The target is a PDZ domain-containing protein from Nannocystis.

Target sequence: MSARIILALSLLTACAEPNSGLDELRTRVAGLESQLKQAQVDIETLKGELEGARTLSKLLQDVGGAVTAETLRQPDPAMDLLDEPPETATEFSVARTLLAEDLLRQGRFVPAEKDGKLVGLKVFGIRNDSTLKAMGLKNGDVLLRVDGAPLESVESLPVILQALPQRDRISLDIERKTRPLTLTITVT

Starting binder, a 68-residue minibinder: SNLNPNELRILQARYRFIKERFDAAKAMFERIEREGGSQEELRSLERDLDEIAENIQDLIEDIREAAQ

Computed backbone of the complex, before any changes:
Amino acid sequence: MSARIILALSLLTACAEPNSGLDELRTRVAGLESQLKQAQVDIETLKGELEGARTLSKLLQDVGGAVTAETLRQPDPAMDLLDEPPETATEFSVARTLLAEDLLRQGRFVPAEKDGKLVGLKVFGIRNDSTLKAMGLKNGDVLLRVDGAPLESVESLPVILQALPQRDRISLDIERKTRPLTLTITVT
Amino acid sequence: SNLNPNELRILQARYRFIKERFDAAKAMFERIEREGGSQEELRSLERDLDEIAENIQDLIEDIREAAQ
């Protein structure tokens, strides 16, 4: 019992701080788990607020037209005056061979709709060291157009992505944090 | 409000995607705790946690903006 336990402890000590590394990782895992639990709670809160707001809007419509939902809204904050973000890089260079990779595996694309109409494809889960990241895409971006052509469906995305290695320059029109942005990629 | 049913559905889908990646990373960490792991396995786990952390931060930020 003692000799095997001592040997295992010696191995851990012989690895450059393996116990220190595992303790740090344990703390990171616990912290991320806590953040995910809180995000789930916050999403459920938003769901309840959306359902409540829809119910209230219906009640106001049924009571009569003299009072509108606008009388219940608070004044908009001065979002246009808050601060200007630091300049965001909008020009990128990507090797042609990297554009030939399976880009659909480097992130997840889902339909983004407004008023029942497709407005674009939201991307998330972008892998580190990915070609998508090298093209300047970030989690939460809504991809609106590729080289001026709007995305008509999720099903059209593979064909569009497969054509990218044949271009010398790629233009991505996106929406990031409600702002339009054009990413320009030079193919090298 | 900026929140609509489709935006909520996307937030829920993002959460589930991140949760699946996190659960896999947590299971790998627990296996390494019990059985030991190579330096390559530890580095791979660290990269996965970095990606997960970035996705969580982006999700939290978008949840906060939707709550305005």
């Amino acid at each position: 019992m003692s000799a095997r336990i001592i040997l295992a402890l010696s191995l851990l000590t012989a690895c450059a701080e393996p116990n220190s590394g595992l303790d740090e990782l344990r703390t990171r895992v616990a912290g991320l788990e806590s953040q995910l639990k809180q995000a789930q709670v916050d999403i459920e809160t938003l769901k309840g607020e959306l359902e409540g707001a829809r119910t209230l809007s219906k009640l106001l419509q049924d009571v009569g037209g003299a009072v509108t939902a606008e009388t219940l809204r608070q004044p908009d904050p001065a979002m246009d005056l808050l601060d200007e973000p630091p300049e965001t890089a909008t020009e990128f260079s990507v090797a042609r061979t990297l554009l030939a990779e399976d880009l659909l595996r480097q992130g997840r694309f889902v339909p983004a709709e407004k008023d029942g109409k497709l407005v674009g494809l939201k991307v998330f889960g972008i892998r580190n060291d990915s070609t998508l990241k090298a093209m300047g895409l970030k989690n939460g971006d809504v991809l609106l157009r590729v080289d001026g052509a709007p995305l008509e469906s999720v099903e059209s995305l593979p064909v569009i992505l497969q054509a990218l290695p044949q271009r010398d320059r790629i233009s991505l029109d996106i929406e990031r944090k409600t702002r339009p942005l054009t990413l320009t990629i030079t193919v090298t | 409000s900026n929140l609509n049913p489709n935006e909520l559905r996307i937030l829920q889908a993002r959460y589930r995607f991140i949760k699946e990646r996190f659960d896999a990373a947590k299971a790998m960490f627990e296996r390494i705790e019990r059985e030991g792991g190579s330096q390559e396995e530890l580095r791979s786990l660290e990269r996965d946690l970095d990606e997960i952390a970035e996705n969580i931060q982006d999700l939290i930020e978008d949840i906060r903006e939707a709550a305005q």

Both the structures and the changes in binding described here come from a computational model that scores predicted interfaces; nothing was measured.

## Round 1: Tyr15Ser and Ile60Gln

Tyr15Ser, in the binder's first helix, was paired with Ile60Gln in its second. The pair scored level with the starting design, which remained the running best. Tyr15 had packed against the target's Leu36, Gln40 and Ile43 and hydrogen-bonded to Gln40; Ser15 was left with only slight contact with all three, probably because its side chain is so much smaller. Position 60 touched the target lightly before and after. Small gains elsewhere, including binder Lys19 against target Leu36, may have offset the loss.

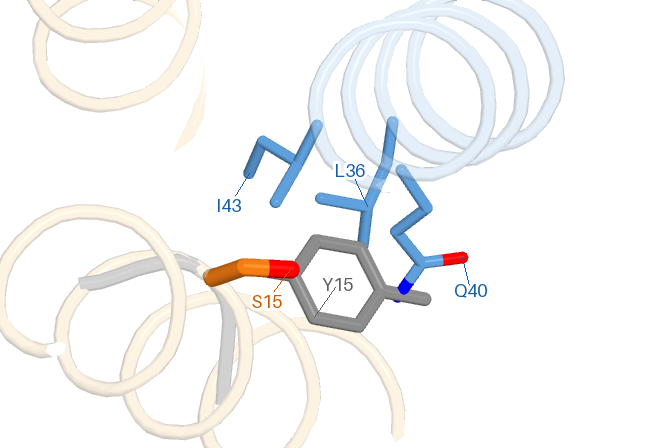
Tyr15Ser, with the old side chain in gray, the new one in orange and target residues Leu36, Gln40 and Ile43 in blue. These views use one predicted model apiece and draw its polar contacts as dashes; the description keeps to bonds found in a majority of the models.

## Round 2: Lys19Glu and Leu42Ile

The next substitutions were Lys19Glu in helix 1 and Leu42Ile in helix 2. No real change in binding was predicted, and the starting design stayed in place. Lys19 had only grazed target Leu36, while Glu19 packed against it. Leu42 had lightly touched Leu22 and Leu25, and Ile42 kept just the Leu25 contact. Leucine and isoleucine are equally greasy and similar in size, so a small effect there is unsurprising.

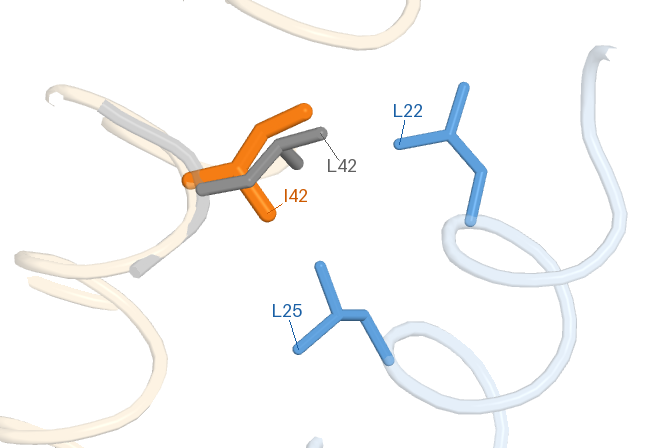
Leu42Ile beside target residues Leu22 and Leu25.

## Round 3: Leu49Thr and Ile56Leu

Two helix 2 positions facing the target changed together: Leu49Thr and Ile56Leu. Predicted binding was about the same, so neither was carried forward. Leu49 had packed on target Arg28, Val29 and Leu32, but Thr49 made only glancing contact there, plausibly because it is shorter and more polar. Leu56 held on to Gln35 and Leu36 while losing Leu32. New contacts from binder Lys26, Leu45 and Asn55 may have made up the difference.

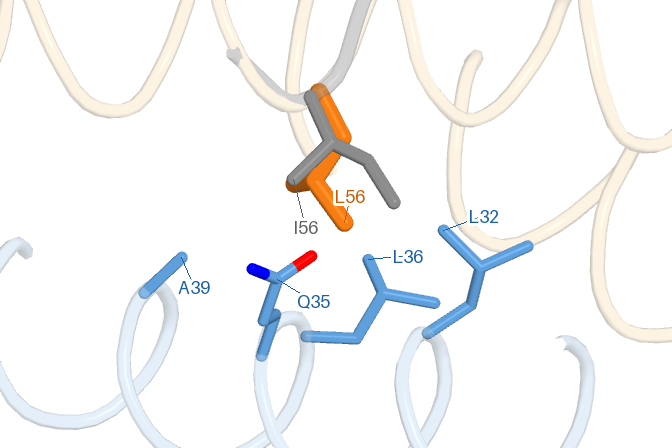
Ile56Leu with target residues Leu32, Gln35, Leu36 and Ala39.

## Round 4: Asn6Ser and Ile56Leu

Ile56Leu returned, this time with Asn6Ser near the start of helix 1. Again the design scored level with the running best, which did not change. Ser6 kept what Asn6 had done, packing on target Glu113 and hydrogen-bonding to its backbone; both side chains are small and polar, which likely made the swap easy. Leu56 once more kept Gln35 and Leu36 but not Leu32. Binder Arg9 also gained a salt bridge with Glu113, without a visible payoff in the prediction.

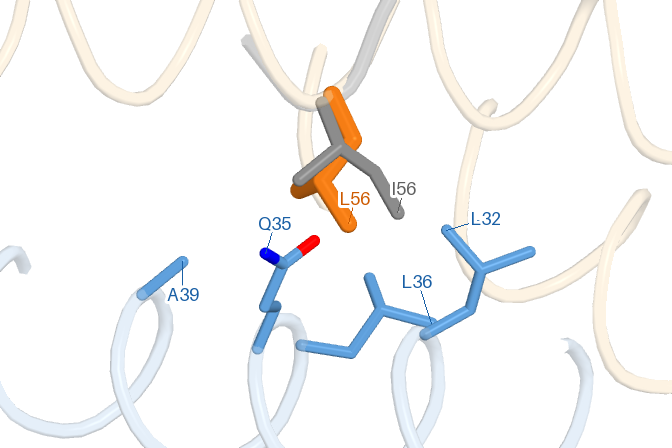
Ile56Leu, shown with target residues Leu32, Gln35, Leu36 and Ala39.

## Round 5: Lys19Ile and Glu33Arg

Lys19Ile and Glu33Arg both fell in helix 1. The model expected neither help nor harm, and the starting design was kept. Ile19 packed on target Leu36, which Lys19 had merely brushed. At position 33, a salt bridge with target Arg26 gave way to slight contact, as would be expected when two positive charges face each other. The gain at 19 may have balanced the loss at 33, but the pair cannot show that.

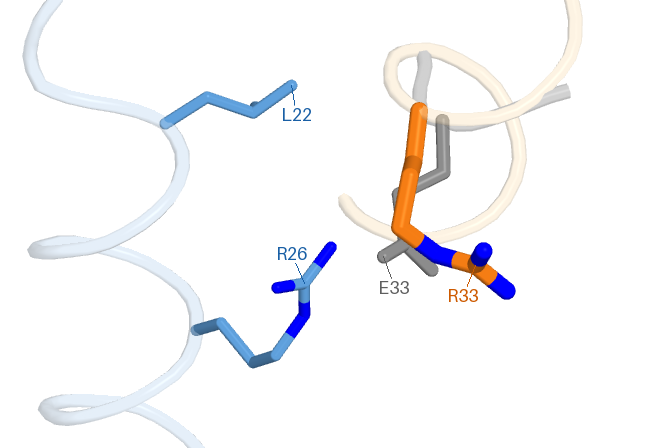
Glu33Arg near target residues Leu22 and Arg26.

## Round 6: Leu8Phe and Phe22Val

Here one helix 1 side chain grew and another shrank: Leu8Phe and Phe22Val. The predicted binding stayed where it was, and so did the running best. Phe8 kept Leu8's contacts with target Lys47 and Leu50 and added Ile43, in line with its larger surface. Val22 kept only Leu36, giving up Val29, Leu32 and Glu33. Binder Ile52 now packed on Leu32, while Pro5 and Phe29 each lost a contact, so the overall balance was mixed.

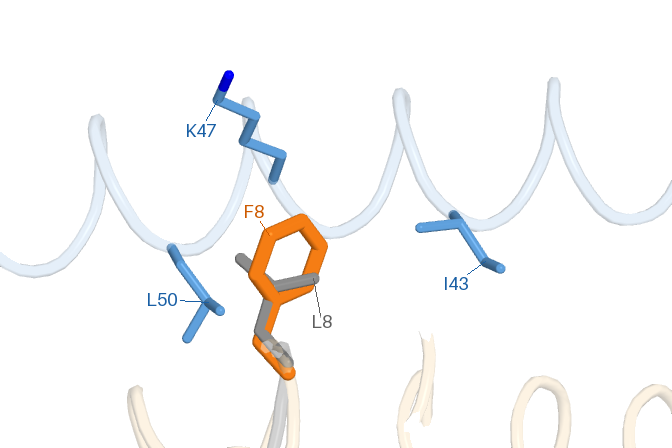
Leu8Phe against target residues Ile43, Lys47 and Leu50.

## Round 7: Glu33Leu and Gln68Phe

Glu33Leu, in helix 1, was tried with Gln68Phe at the binder's far end. The result was a tie with the starting design, which carried on. Glu33 lost its salt bridge with target Arg26, but Leu33 packed on Leu22 instead. Exchanging a charge pair for a greasy contact may have been roughly neutral. Residue 68 had no lasting contact with the target in either form, so the added ring had nothing to press against.

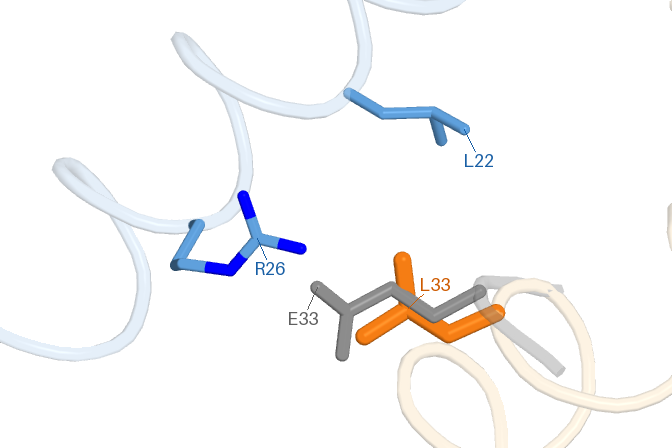
Glu33Leu with target residues Leu22 and Arg26.

## Round 8: Ser1Asp and Phe29His

Ser1Asp sat in the loose start of the chain and Phe29His in helix 1. Together they were predicted to bind about as well as the running best, and were not kept. His29 packed on the same target residues as Phe29 had: Leu25, Arg26 and Val29. Histidine is also a flat aromatic ring, though more polar, which may be why the contacts survived. Ser1 had only brushed target Arg73, and Asp1 lost even that.

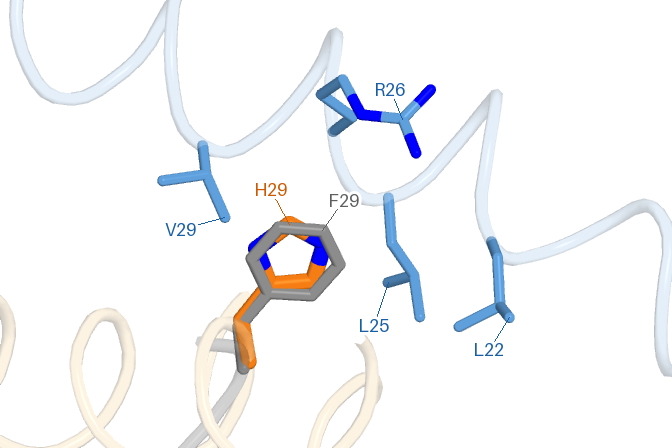
Phe29His among target residues Leu22, Leu25, Arg26 and Val29.

## Round 9: Ile18Leu and Ala66Glu

This round joined Ile18Leu in helix 1 to Ala66Glu near the end of helix 2. It brought no predicted change, leaving the starting design as the running best. Ile18 had packed on target Leu36; Leu18 scarcely reached it, despite being just as greasy, so the difference probably lies in side-chain shape. Position 66 stayed at the margin, near Leu46. Elsewhere, binder Glu7 formed a salt bridge with target Lys122, and Gln12 packed on Ile43.

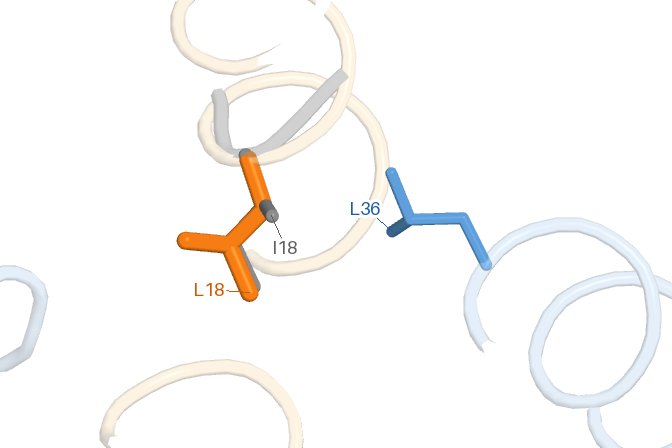
Ile18Leu facing target residue Leu36.

## Round 10: Tyr15His and Ile56Val

Tyr15His in helix 1 was combined with Ile56Val in helix 2. A gain in binding was predicted, and both substitutions were carried forward in a new running best. His15 kept the packing on target Gln40 and Ile43 and the hydrogen bond to Gln40. It also hydrogen-bonded to the backbone of Leu36 and packed on Ala39. Val56 retained all of Ile56's contacts: Leu32, Gln35 and Leu36. The extra polar contact at 15 is a plausible source of the gain, but the two changes were not separated.

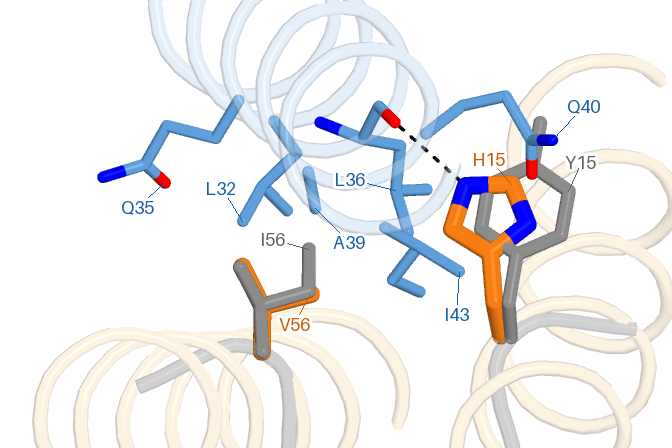
Tyr15His and Ile56Val with target residues Leu32, Gln35, Leu36, Ala39, Gln40 and Ile43.

## Round 11: Leu59Arg and Ala66Gln

Leu59Arg and Ala66Gln placed two larger polar side chains in helix 2. The outcome was level with the new running best, which stood. Arg59 lost Leu59's faint contact with target Ala39, and Gln66 only skimmed Leu46, as Ala66 had. The binder also shifted on the target, costing Asn6 its contacts with Glu113 and Ile10 its packing on Ala112. Why those losses carried no predicted penalty is not clear from the contacts.

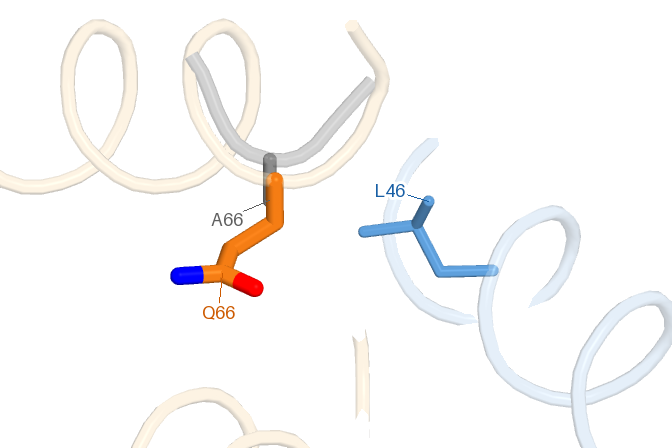
Ala66Gln near target residue Leu46, with the old binder laid onto the new pose.

## Round 12: Asn6Ser and Ile10Trp

Asn6Ser came back, now beside Ile10Trp one helical stretch further on. This pair was predicted to bind better, and it became the running best on top of His15 and Val56. Ser6 lost the hydrogen bond to the backbone of target Glu113 and only grazed Met79 and Asp80. Ile10 had packed on Val110 and Ala112; Trp10 packed on Gly140 and Lys177 instead. The broad tryptophan ring may account for the gain by covering new surface, though the pair leaves that unproven.

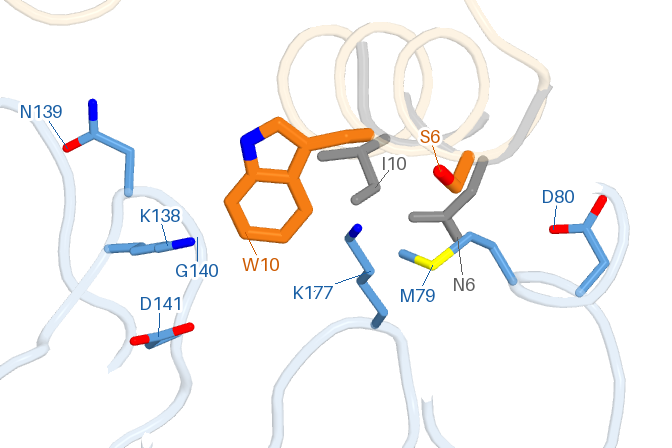
Asn6Ser and Ile10Trp with target residues Met79, Asp80, Lys138, Asn139, Gly140, Asp141 and Lys177, the old binder laid onto the new pose.

## Round 13: Arg14Gln and Ile18Val

Arg14Gln and Ile18Val lay one turn apart in helix 1. They scored about even with the running best and were set aside. Gln14 packed on target Phe124, whereas Arg14 had barely met Asn139. Val18 kept Ile18's packing on Leu36, perhaps because the two side chains share a similar branched shape. The binder shifted, however, and its Ile52 lost contact with Leu32, which may have cancelled the gain at 14.

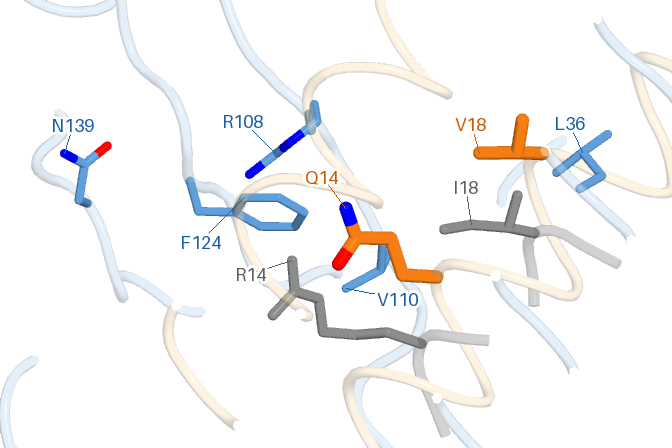
Arg14Gln and Ile18Val with target residues Leu36, Arg108, Val110, Phe124 and Asn139.

## Round 14: Phe17Leu and Arg43Ala

Phe17Leu, in helix 1, was tested with Arg43Ala in helix 2. Predicted binding did not move appreciably, and the running best remained. Phe17 had packed on target Phe124; Leu17 lost that contact and just touched Pro158 as the binder shifted. A smaller side chain without an aromatic ring has less to offer Phe124. Residue 43 made no steady contact either way. The contacts do not explain why losing the Phe124 packing went unpunished.

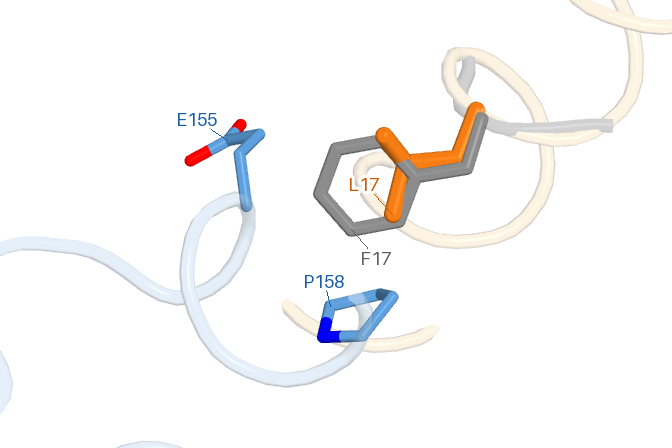
Phe17Leu near target residues Glu155 and Pro158, with the old binder laid onto the new pose.

## Round 15: Trp10Ile and Phe17Leu

Trp10Ile undid an earlier substitution, while Phe17Leu was repeated. The design came out level with the running best, which kept Trp10 and Phe17. In a shifted pose, Ile10 packed on target Leu104 and Val154, and Leu17 on Pro158, Val159 and Gln162. Binder Glu7 also gained a salt bridge with Arg108, while Leu11 lost Ile43. This greasy new surface may have compensated for the aromatic contacts given up.

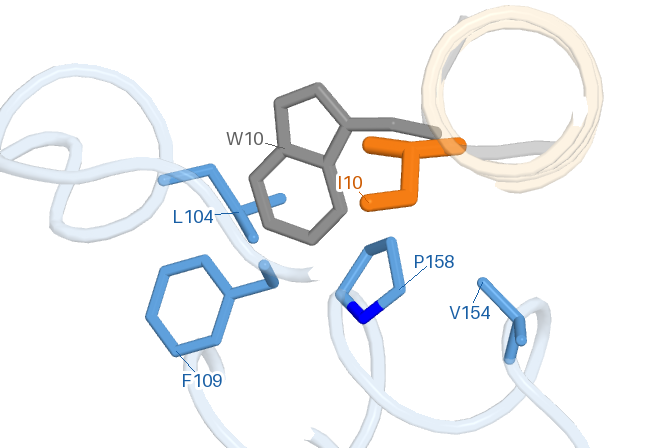
Trp10Ile with target residues Leu104, Phe109, Val154 and Pro158, the old binder laid onto the new pose.

## Round 16: Phe17Leu and Gln39Glu

Phe17Leu appeared once more, accompanied by Gln39Glu. There was no clear predicted gain or loss, and nothing was carried forward. Leu17 again gave up target Phe124, this time for a faint touch on Val110 in another shifted pose. Residue 39 had no steady target contact as glutamine or glutamate, so its added charge probably mattered little. As before, the contacts alone do not account for the even result.

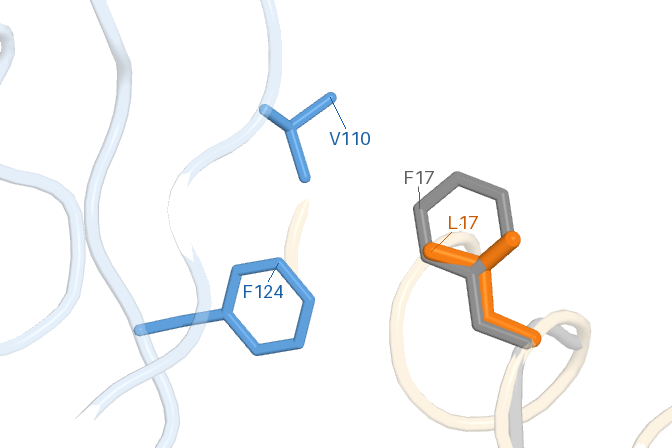
Phe17Leu with target residues Val110 and Phe124, the old binder laid onto the new pose.

## Round 17: Asn4Thr and His15Tyr

Asn4Thr, in the opening loop, was joined by His15Tyr, which restored the original residue at 15. The pair was predicted to bind worse, and the running best was retained. Tyr15 packed on target Leu36, Gln40 and Ile43, but lacked His15's hydrogen bonds to the Leu36 backbone and to Gln40. Losing those polar contacts may have hurt. Thr4 touched the target only lightly, as Asn4 had, though its share of the loss cannot be ruled out.

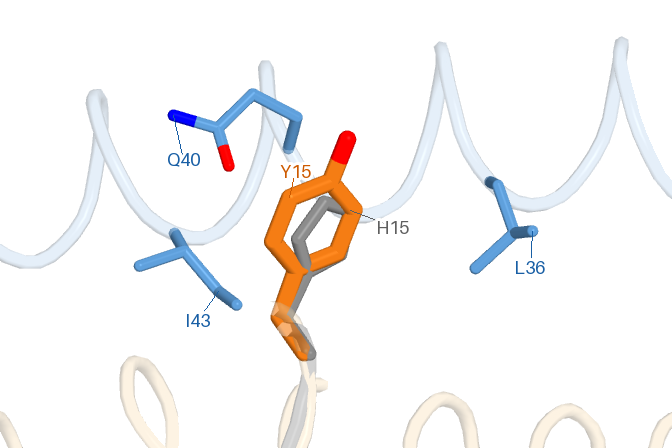
His15Tyr with target residues Leu36, Gln40 and Ile43, the old binder laid onto the new pose.

## The design that came out ahead

The overall best was the design from round 12, carrying Asn6Ser, Ile10Trp, Tyr15His and Ile56Val. It is predicted to bind better than the starting design, with a confidently modelled interface.

Final sequence: SNLNPSELRWLQARHRFIKERFDAAKAMFERIEREGGSQEELRSLERDLDEIAENVQDLIEDIREAAQ

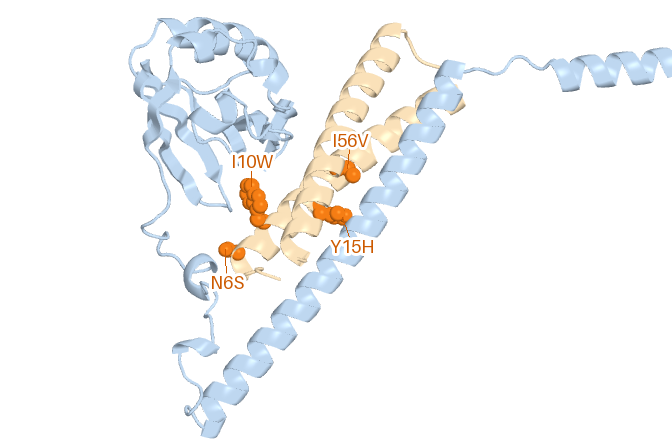
The whole final complex, with the target in pale blue, the binder in pale orange and the side chains that differ from the start as orange spheres.

## What this target wants from a binder

The predictions favor a two-helix binder that lies along the target's greasy helical strip, from Leu25 through Val29, Leu32 and Leu36 to Ile43 and Leu50. Binder positions 8, 11, 18, 22, 29, 56 and 63 meet that strip with mostly hydrophobic side chains. Exact size is negotiable at several of them: Phe8, Val22 and His29 were each tolerated within their pairs. At 56, valine kept contact with Leu32 where leucine lost it, and at 18, valine held Leu36 better than leucine did.

Position 15 favors a side chain that can both pack and hydrogen-bond. Histidine was present in the gain and its replacement by tyrosine in the loss, though each time with a partner. At position 10, tryptophan arrived with a predicted gain, yet isoleucine scored level in a shifted pose alongside Leu17, so a large ring looks useful rather than essential.

Charge should match its surroundings. Lys26 sits opposite target Glu33, and Asp50 opposite Arg28, and both pairs persist in the final model. Binder Glu33 pairs with target Arg26, but that bridge seems dispensable, since arginine and leucine there cost nothing overall.

What to avoid is less certain, because only one pair was predicted to hurt. The safest reading is to keep His15 in this background, and to expect little from changes at positions such as 39, 43 and 68, which never settle against the target.